Shaping an antibody against a Tupanvirus protein

The surface we are looking at is mostly helical, with glutamates, lysines and an arginine set around a methionine and two tyrosines. It belongs to a putative orfan protein from Tupanvirus, and our binder is an antibody Fv.

Here is the target, possibly one domain of the protein: MSNEACEMTEYYLRKIPSEKNKCSDIKKALELCNSNGLSHCELIKKDFDFCTANVKRMEEVLTESKIKCNLYNRLSR

And here is our first baseline: VH: QVQLVQSGAEVKKPGSSVKVSCKASGYTFTRSPMNWVRQAPGQGLEWMGEIFPRFGDIYYNEKFKAKATITADKSTSTAYMELSSLRSEDTAVYYCARLRLSPGSYLDYWGQGTTVTVSS VL: DIQMTQSPSSLSASVGDRVTITCRASQDITNKLNWYQQKPGKAPKLLIYYANKLQSGVPSRFSGSGSGTDFTFTISSLQPEDIATYFCQQSYEKALTFGGGTKVEIK

Here is the predicted structure of the unmutated complex.
């Protein structure tokens, strides 16, 4: 039987790279907006900041779930 | 025993839509993502998208993002995929498959497949 | 997306022969490579997960090896019931991708 922490570890390991790619795309859009002097760049900046904060939160959850998964595997061996 | 039972074959006209169902049993539906994979006649396998019923997260292959709508009903342990604006190139077998998350990520159980034929 | 290049696209072998199929990823995917068997008219079936781990109930004549970008699938002694198409598939990232498949036939 698998532990929920181990399942969550695998889920976030696969999810985080996809979310980082989204953030990279938003960053490119922000850079293009700023270089063209457009008036709506602050909205793109907000989207970028939200994206990176969400990735950081996911990385924190991943770190915690790895610890729990490793403990579960050691105890259930 | 894990079982994924899909709805029956469909013959559809171009421009119409179809909704394929995949009823899961033998496991906790919300603990594993459900995936959809298509296979056109004589072709290989293409991943279409995934829904994780626990969180409601849905991810699409960009190729199919405008074509497919993936949903799930937790109360009936059933996943759905609706295909819109059907064209002849949408003729394929459509599989649902469960993604196991431990001890690794792989598609361990597959539905029997639903053949969708689009012809005038 | 991660491209999976599978070879050969088809092969023909005798019962008892050793069969080898290769799969190459366009980037390092660690060991996150799975192998599936698909018999005519049937859904695919998982044989091997994470490069070399045999799924429960799968005969031991099936094996896999490799890591990084280069992976190998082996049938040590081909049996008549092994006539099928075999697919590799990466699960390193969310967007799953499959190799083009290898059709195995008996001479």
């Amino acid at each position: 039987m698998s532990n929920e922490a181990c399942e969550m570890t695998e889920y976030y390991l696969r999810k985080i790279p996809s979310e980082k790619n989204k953030c990279s795309d938003i960053k490119k859009a922000l850079e293009l907006c700023n270089s063209n002097g457009l008036s709506h760049c602050e909205l793109i900046k907000k989207d970028f900041d939200f994206c990176t904060a969400n990735v950081k939160r996911m990385e924190e959850v991943l770190t915690e779930s790895k610890i729990k998964c490793n403990l579960y595997n050691r105890l259930s061996r | 025993q894990v079982q994924l039972v899909q709805s029956g074959a469909e013959v559809k006209k171009p421009g119409s839509s179809v909704k394929v169902s995949c009823k899961a049993s033998g496991y906790t539906f919300t603990r594993s993502p459900m995936n959809w994979v298509r296979q056109a006649p004589g072709q290989g396998l293409e991943w279409m998208g995934e829904i994780f019923p626990r969180f409601g997260d849905i991810y699409y292959n960009e190729k199919f993002k405008a074509k497919a709508t993936i949903t799930a009903d937790k109360s009936t342990s059933t996943a759905y995929m609706e295909l819109s604006s059907l064209r002849s190139e949408d003729t394929a077998v459509y599989y649902c498959a469960r993604l196991r998350l431990s001890p690794g990520s792989y598609l361990d159980y597959w539905g029997q497949g639903t053949t969708v034929t689009v012809s005038s | 997306d991660i491209q999976m290049t599978q070879s050969p696209s088809s092969l023909s072998a005798s019962v008892g022969d050793r069969v080898t199929i290769t799969c190459r990823a366009s980037q390092d995917i660690t060991n996150k490579l799975n192998w599936y068997q698909q018999k005519p008219g049937k859904a695919p079936k998982l044989l091997i997960y994470y490069a070399n781990k045999l799924q429960s109930g799968v005969p031991s004549r099936f094996s896999g090896s490799g890591s990084g970008t280069d992976f190998t699938f082996t049938i040590s002694s081909l049996q008549p019931e092994d006539i099928a198409t075999y697919f590799c598939q990466q699960s390193y990232e969310k967007a799953l991708t499959f190799g083009g498949g290898t059709k195995v036939e008996i001479k």

All structures and outcomes here are model predictions, untested by experiment. Numbering runs sequentially along each chain, and each variant is made from the baseline, the best design so far.

1. We begin with isoleucine in place of heavy-chain Arg54, histidine in place of light-chain Tyr50 and glutamine in place of light-chain Leu96. The tyrosine hydrogen-bonds to target Glu10; the others only graze the target. With these substitutions, the binder is expected to bind less tightly. No reliable pose emerges, though losing that hydrogen bond may contribute.

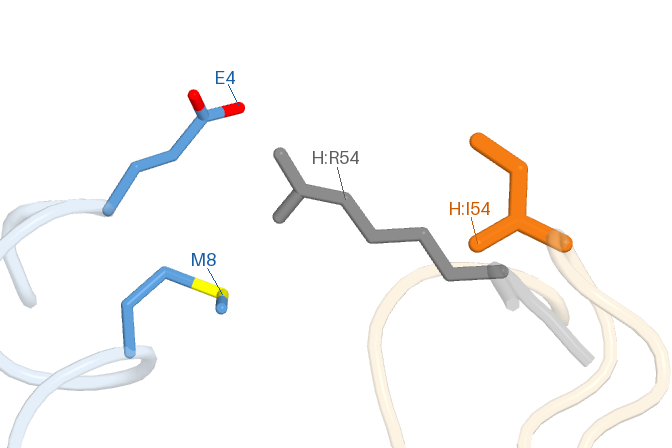
Isoleucine at heavy-chain 54, overlaid on the baseline pose near target Glu4 and Met8, with the old side chain gray, the new orange and the target blue. Dashes in these pictures mark polar contacts in a single prediction; the discussion ignores those that don't recur across predictions.

2. Next, tyrosine replaces heavy-chain Arg31, phenylalanine heavy-chain Ser105, and glycine light-chain Lys32. The arginine forms a salt bridge with target Glu7, the serine hydrogen-bonds to Glu10, and the lysine is peripheral. Per the model, this probably impairs recognition. The pose is uncertain, but the glutamates plausibly miss their polar partners.

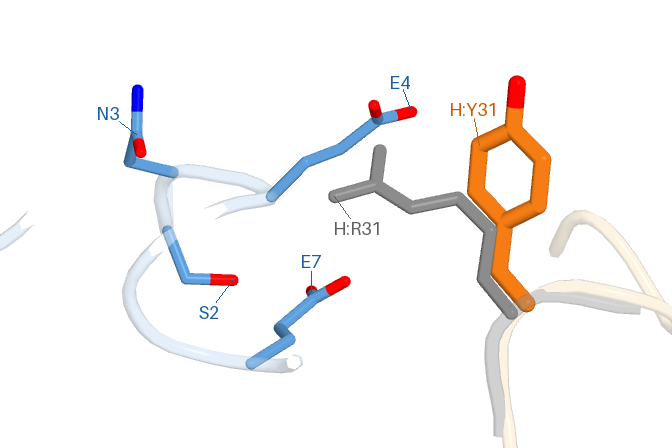
Tyrosine at heavy-chain 31, overlaid near target Ser2, Asn3, Glu4 and Glu7.

3. Now take proline in place of heavy-chain Gly104 and threonine in place of light-chain Ser91, which skim target Glu10 and Arg14, respectively. The model suggests that affinity ends up lower. It offers no dependable pose, and such faint contacts do not explain the loss.

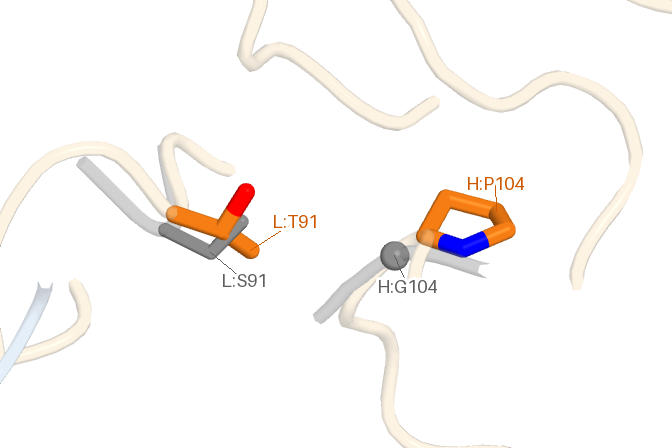
Threonine at light-chain 91 and proline at heavy-chain 104, overlaid on the baseline pose.

4. Tryptophan, leucine and valine go in place of light-chain Tyr92, Glu93 and Lys94. The first two originals brush target Arg14, while the lysine lies against it, positive beside positive. The predicted interaction benefits greatly, and this becomes the baseline. Tryptophan and leucine rest on target Pro17; valine meets Arg14 and Ser18, with backbone hydrogen bonds to both. Heavy-chain Ser105 loses its packing against target Glu10. Less repulsion and more nonpolar contact probably explain the gain, though we cannot divide the credit.

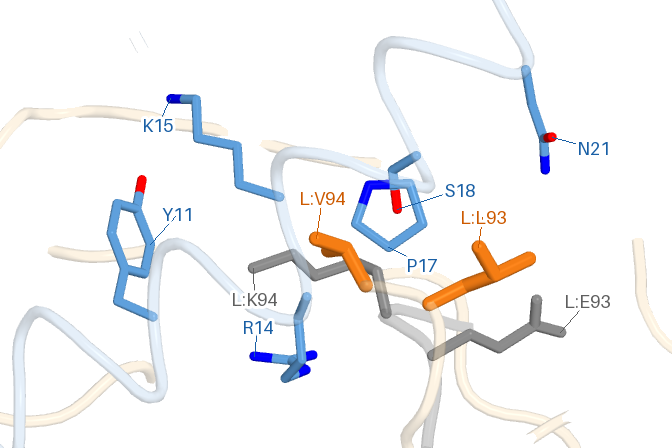
Valine at light-chain 94 and leucine at 93, near target Arg14, Pro17 and Ser18.

5. Here glutamine replaces light-chain Leu93, which rests on target Pro17, and phenylalanine replaces light-chain Leu96, which grazes target Arg14. With this pair, binding is expected to weaken. Glutamine hydrogen-bonds to target Asn21 and phenylalanine leans on Arg14, apparently too little to repay the lost proline contact.

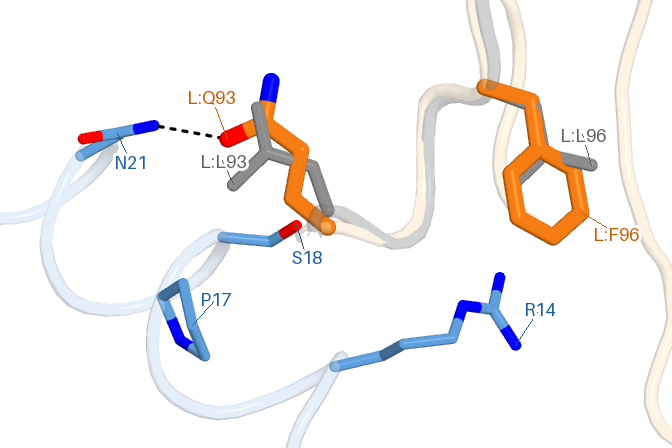
Glutamine at light-chain 93 and phenylalanine at 96, near target Arg14, Pro17 and Asn21.

6. Aspartates replace heavy-chain Pro103 and light-chain Ser91, both marginal contacts, and methionine replaces light-chain Val94, which sits against target Arg14 and Ser18. Per the model, recognition is probably much impaired. Without a trustworthy pose, we can only suspect crowding by methionine or repulsion near target Glu10.

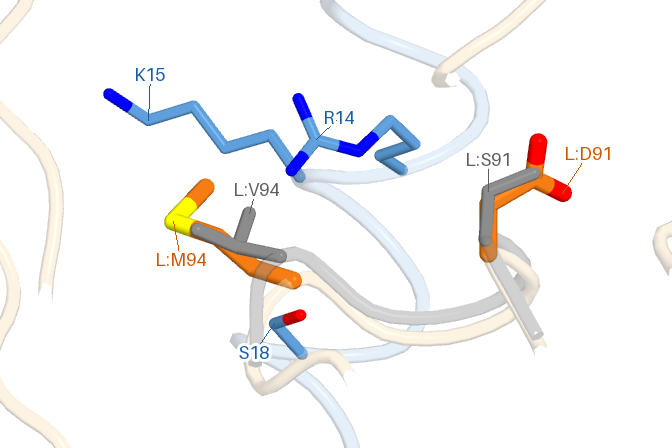
Methionine at light-chain 94 and aspartate at 91, overlaid near target Arg14, Lys15 and Ser18.

7. Tyrosines replace heavy-chain Arg31 and Leu101, and isoleucine replaces light-chain Val94. On the target, the arginine bonds to Ser2 and Glu7, the leucine spans Glu7, Glu10 and Tyr11, and the valine meets Arg14 and Ser18. The model suggests far lower affinity. The pose is unresolved; the leucine and valine sites may lack room for larger residues.

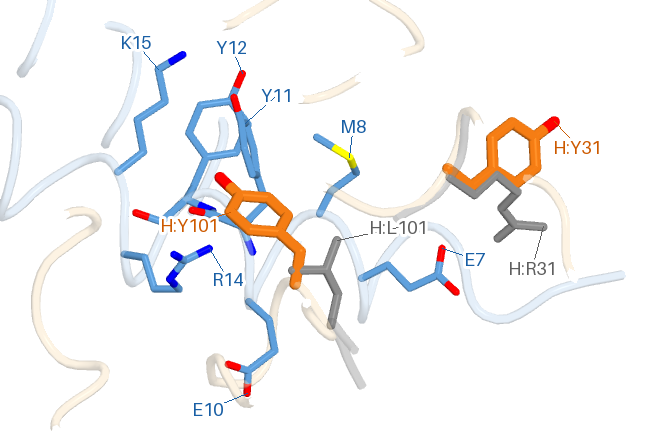
Tyrosines at heavy-chain 101 and 31, overlaid near target Glu7, Glu10 and Tyr11.

8. Consider histidine in place of heavy-chain Phe52 and leucine in place of heavy-chain Asp57. The phenylalanine lies against target Tyr11; the aspartate hydrogen-bonds to that tyrosine and pairs with Lys15. The modelled interaction suffers badly. No clear pose remains, perhaps because two partners of the tyrosine change at once.

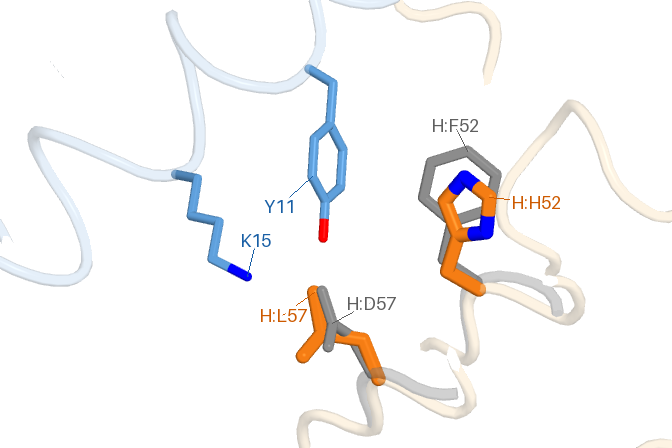
Leucine at heavy-chain 57 and histidine at 52, overlaid near target Tyr11 and Lys15.

9. Leucine replaces heavy-chain Phe55, which covers target Met8 and Tyr11, and glycine replaces light-chain Leu93, beside target Pro17. With these, the binder is expected to bind far less tightly. Its placement is uncertain, but glycine has no side chain to offer the proline and may loosen its own loop.

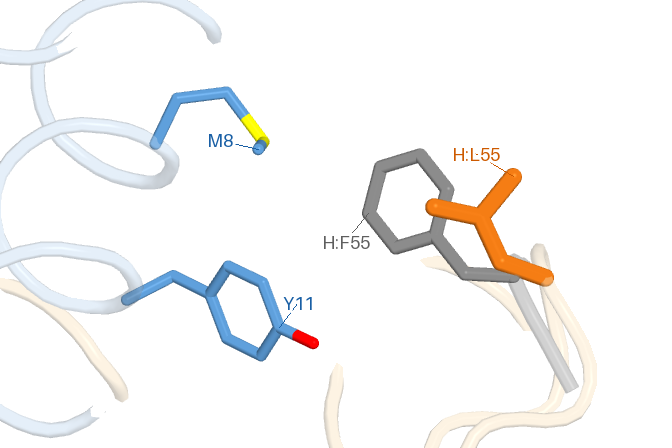
Leucine at heavy-chain 55, overlaid near target Met8 and Tyr11.

10. Now tyrosine replaces heavy-chain Asp57, partner to target Tyr11 and Lys15, and tryptophan replaces light-chain Val94, next to target Arg14 and Ser18. Per the model, this probably damages recognition severely. There is no convincing pose, though tryptophan could be too bulky for the valine's site.

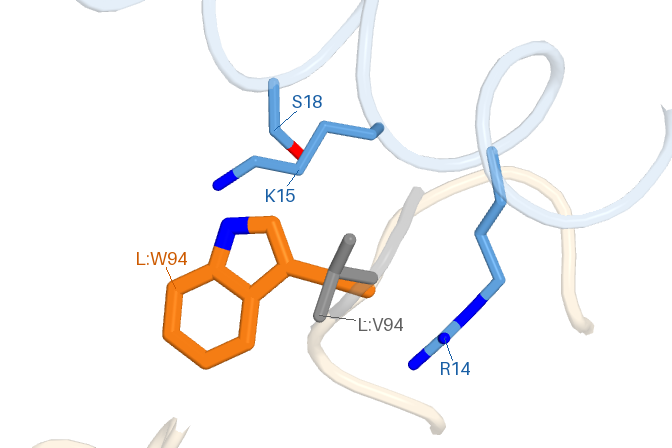
Tryptophan at light-chain 94, near target Arg14, Lys15 and Ser18.

11. Asparagine and serine go in place of heavy-chain Phe52 and Leu101, both of which press against target Tyr11. The model suggests that this leaves affinity lower than before. Both smaller, polar residues scarcely reach the target, so lost packing is the likely cost.

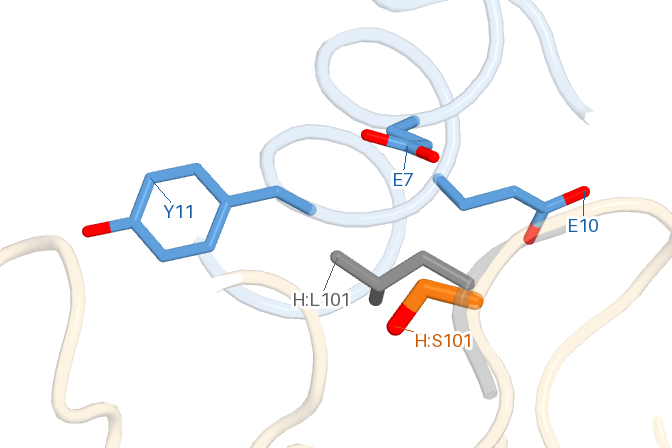
Serine at heavy-chain 101, near target Glu7, Glu10 and Tyr11.

12. Glycine replaces heavy-chain Arg31, bonded to target Ser2 and Glu7, and glutamate replaces light-chain Trp92, resting on target Pro17. The computed interaction suffers greatly. Glycine holds no lasting contact, and glutamate only brushes target Arg14. Heavy-chain Leu99, Leu101 and Ser105 lose contacts too, suggesting that weakening both ends unsettles the middle.

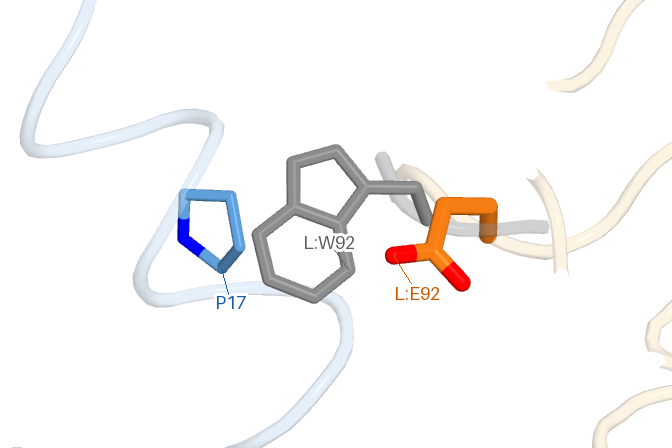
Glutamate at light-chain 92, with target Pro17.

13. Threonine replaces that same heavy-chain Arg31, and asparagine replaces heavy-chain Gly104, which skims target Glu10. With these substitutions, we expect looser binding. Asparagine still only skims, and threonine hardly reaches target Glu7. Target Glu10 gains contacts with heavy-chain Ser105 but loses its hydrogen bond to light-chain Tyr50. The missing salt bridge is a plausible cause.

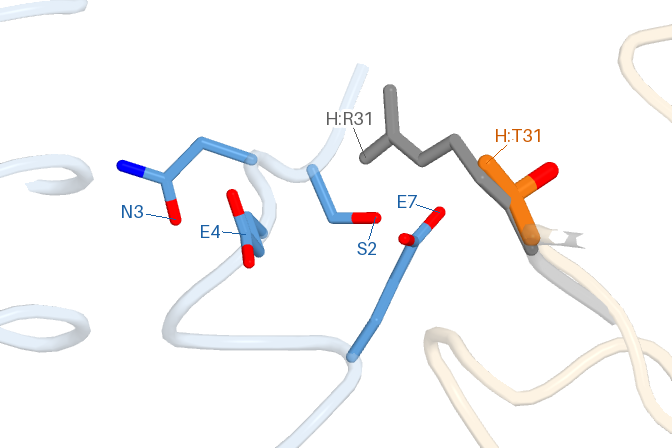
Threonine at heavy-chain 31, near target Ser2, Asn3, Glu4 and Glu7.

14. Proline replaces heavy-chain Ser102, which hydrogen-bonds to target Asn3 and touches Glu7, and methionine replaces light-chain Leu93, on target Pro17. Per the model, recognition probably falls sharply. No firm pose appears; proline removes a hydroxyl and restricts the backbone, which might distort the loop.

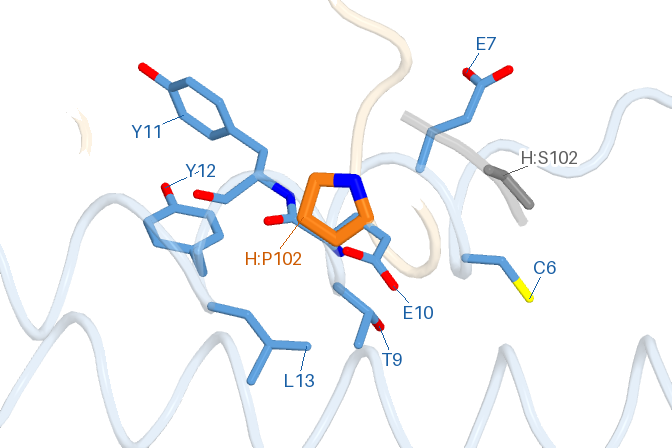
Proline at heavy-chain 102, overlaid near target Cys6, Glu7 and Glu10.

15. Take lysine in place of heavy-chain Arg54, which in this baseline pairs with target Glu4, and threonine in place of heavy-chain Phe55, over target Met8 and Tyr11. The model suggests higher affinity, so both carry forward. Lysine keeps the salt bridge and lies along target Met8, while threonine makes little contact. Heavy-chain Arg31, Pro33 and Phe52 gain contacts with target Asn3, Tyr11 and Met8, respectively, so the pair may let neighbours settle closer.

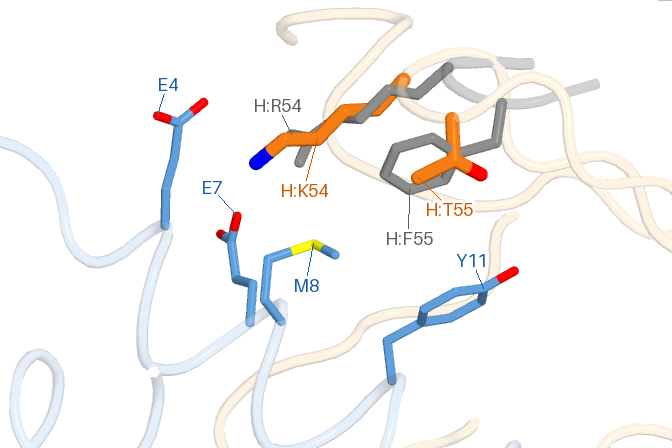
Lysine at heavy-chain 54 and threonine at 55, near target Glu4, Met8 and Tyr11.

16. Aspartate replaces heavy-chain Glu50, salt-bridged to target Arg14, and tryptophan replaces heavy-chain Asp57, bonded to target Tyr11 and Lys15. The predicted interaction benefits, and both are kept. Both salt bridges disappear, but tryptophan spreads across target Met8, Tyr11, Tyr12 and Lys15. Heavy-chain Tyr59 and Ser105 and light-chain Val94 also gain contacts. Broad packing probably outweighs the lost charge pairs. Leucine and tyrosine at heavy-chain 57 came with different companion substitutions, so we cannot rank the three directly.

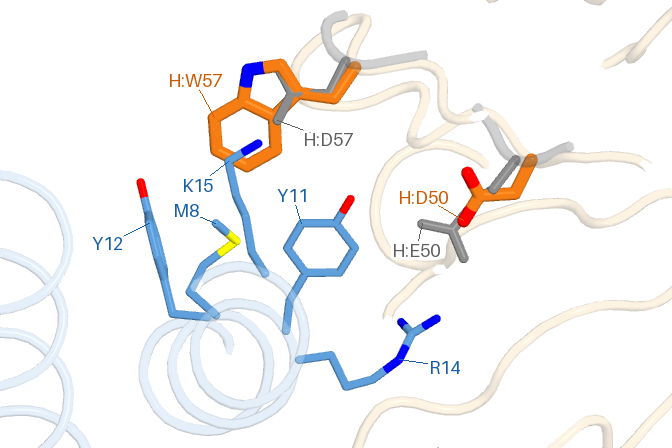
Tryptophan at heavy-chain 57 and aspartate at 50, near target Met8, Tyr11, Tyr12, Arg14 and Lys15.

The best design combines variants 4, 15 and 16, and is predicted to bind far better than the start, with a confidently modelled interface: VH: QVQLVQSGAEVKKPGSSVKVSCKASGYTFTRSPMNWVRQAPGQGLEWMGDIFPKTGWIYYNEKFKAKATITADKSTSTAYMELSSLRSEDTAVYYCARLRLSPGSYLDYWGQGTTVTVSS VL: DIQMTQSPSSLSASVGDRVTITCRASQDITNKLNWYQQKPGKAPKLLIYYANKLQSGVPSRFSGSGSGTDFTFTISSLQPEDIATYFCQQSWLVALTFGGGTKVEIK

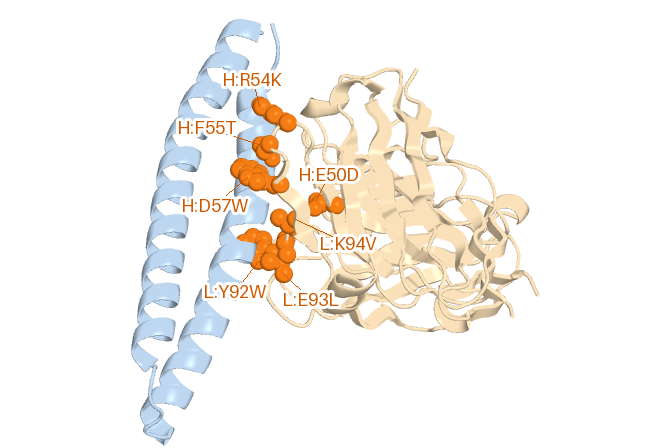
The whole final complex, with the target pale blue, the binder pale orange and substituted side chains as orange spheres.

So what does this target want? The predictions favor nonpolar packing around its Met8 and Tyr11, from heavy-chain Pro33, Phe52, Trp57 and Leu101, with a small threonine at heavy-chain 55. They favor positive charges at heavy-chain 31 and 54 for the target's Glu4 and Glu7 patch, and hydroxyls at heavy-chain 105 and light-chain 50 for its Glu10. From target Arg14 to Ser18, they favor hydrophobic light-chain Trp92, Leu93 and a compact Val94.

Because substitutions always come in groups here, the cautions are inferences. The predictions argue against a positive charge or anything larger than valine at light-chain 94, stripping the nonpolar cover from target Pro17, polar replacements at heavy-chain 52 and 101, and giving up heavy-chain Arg31.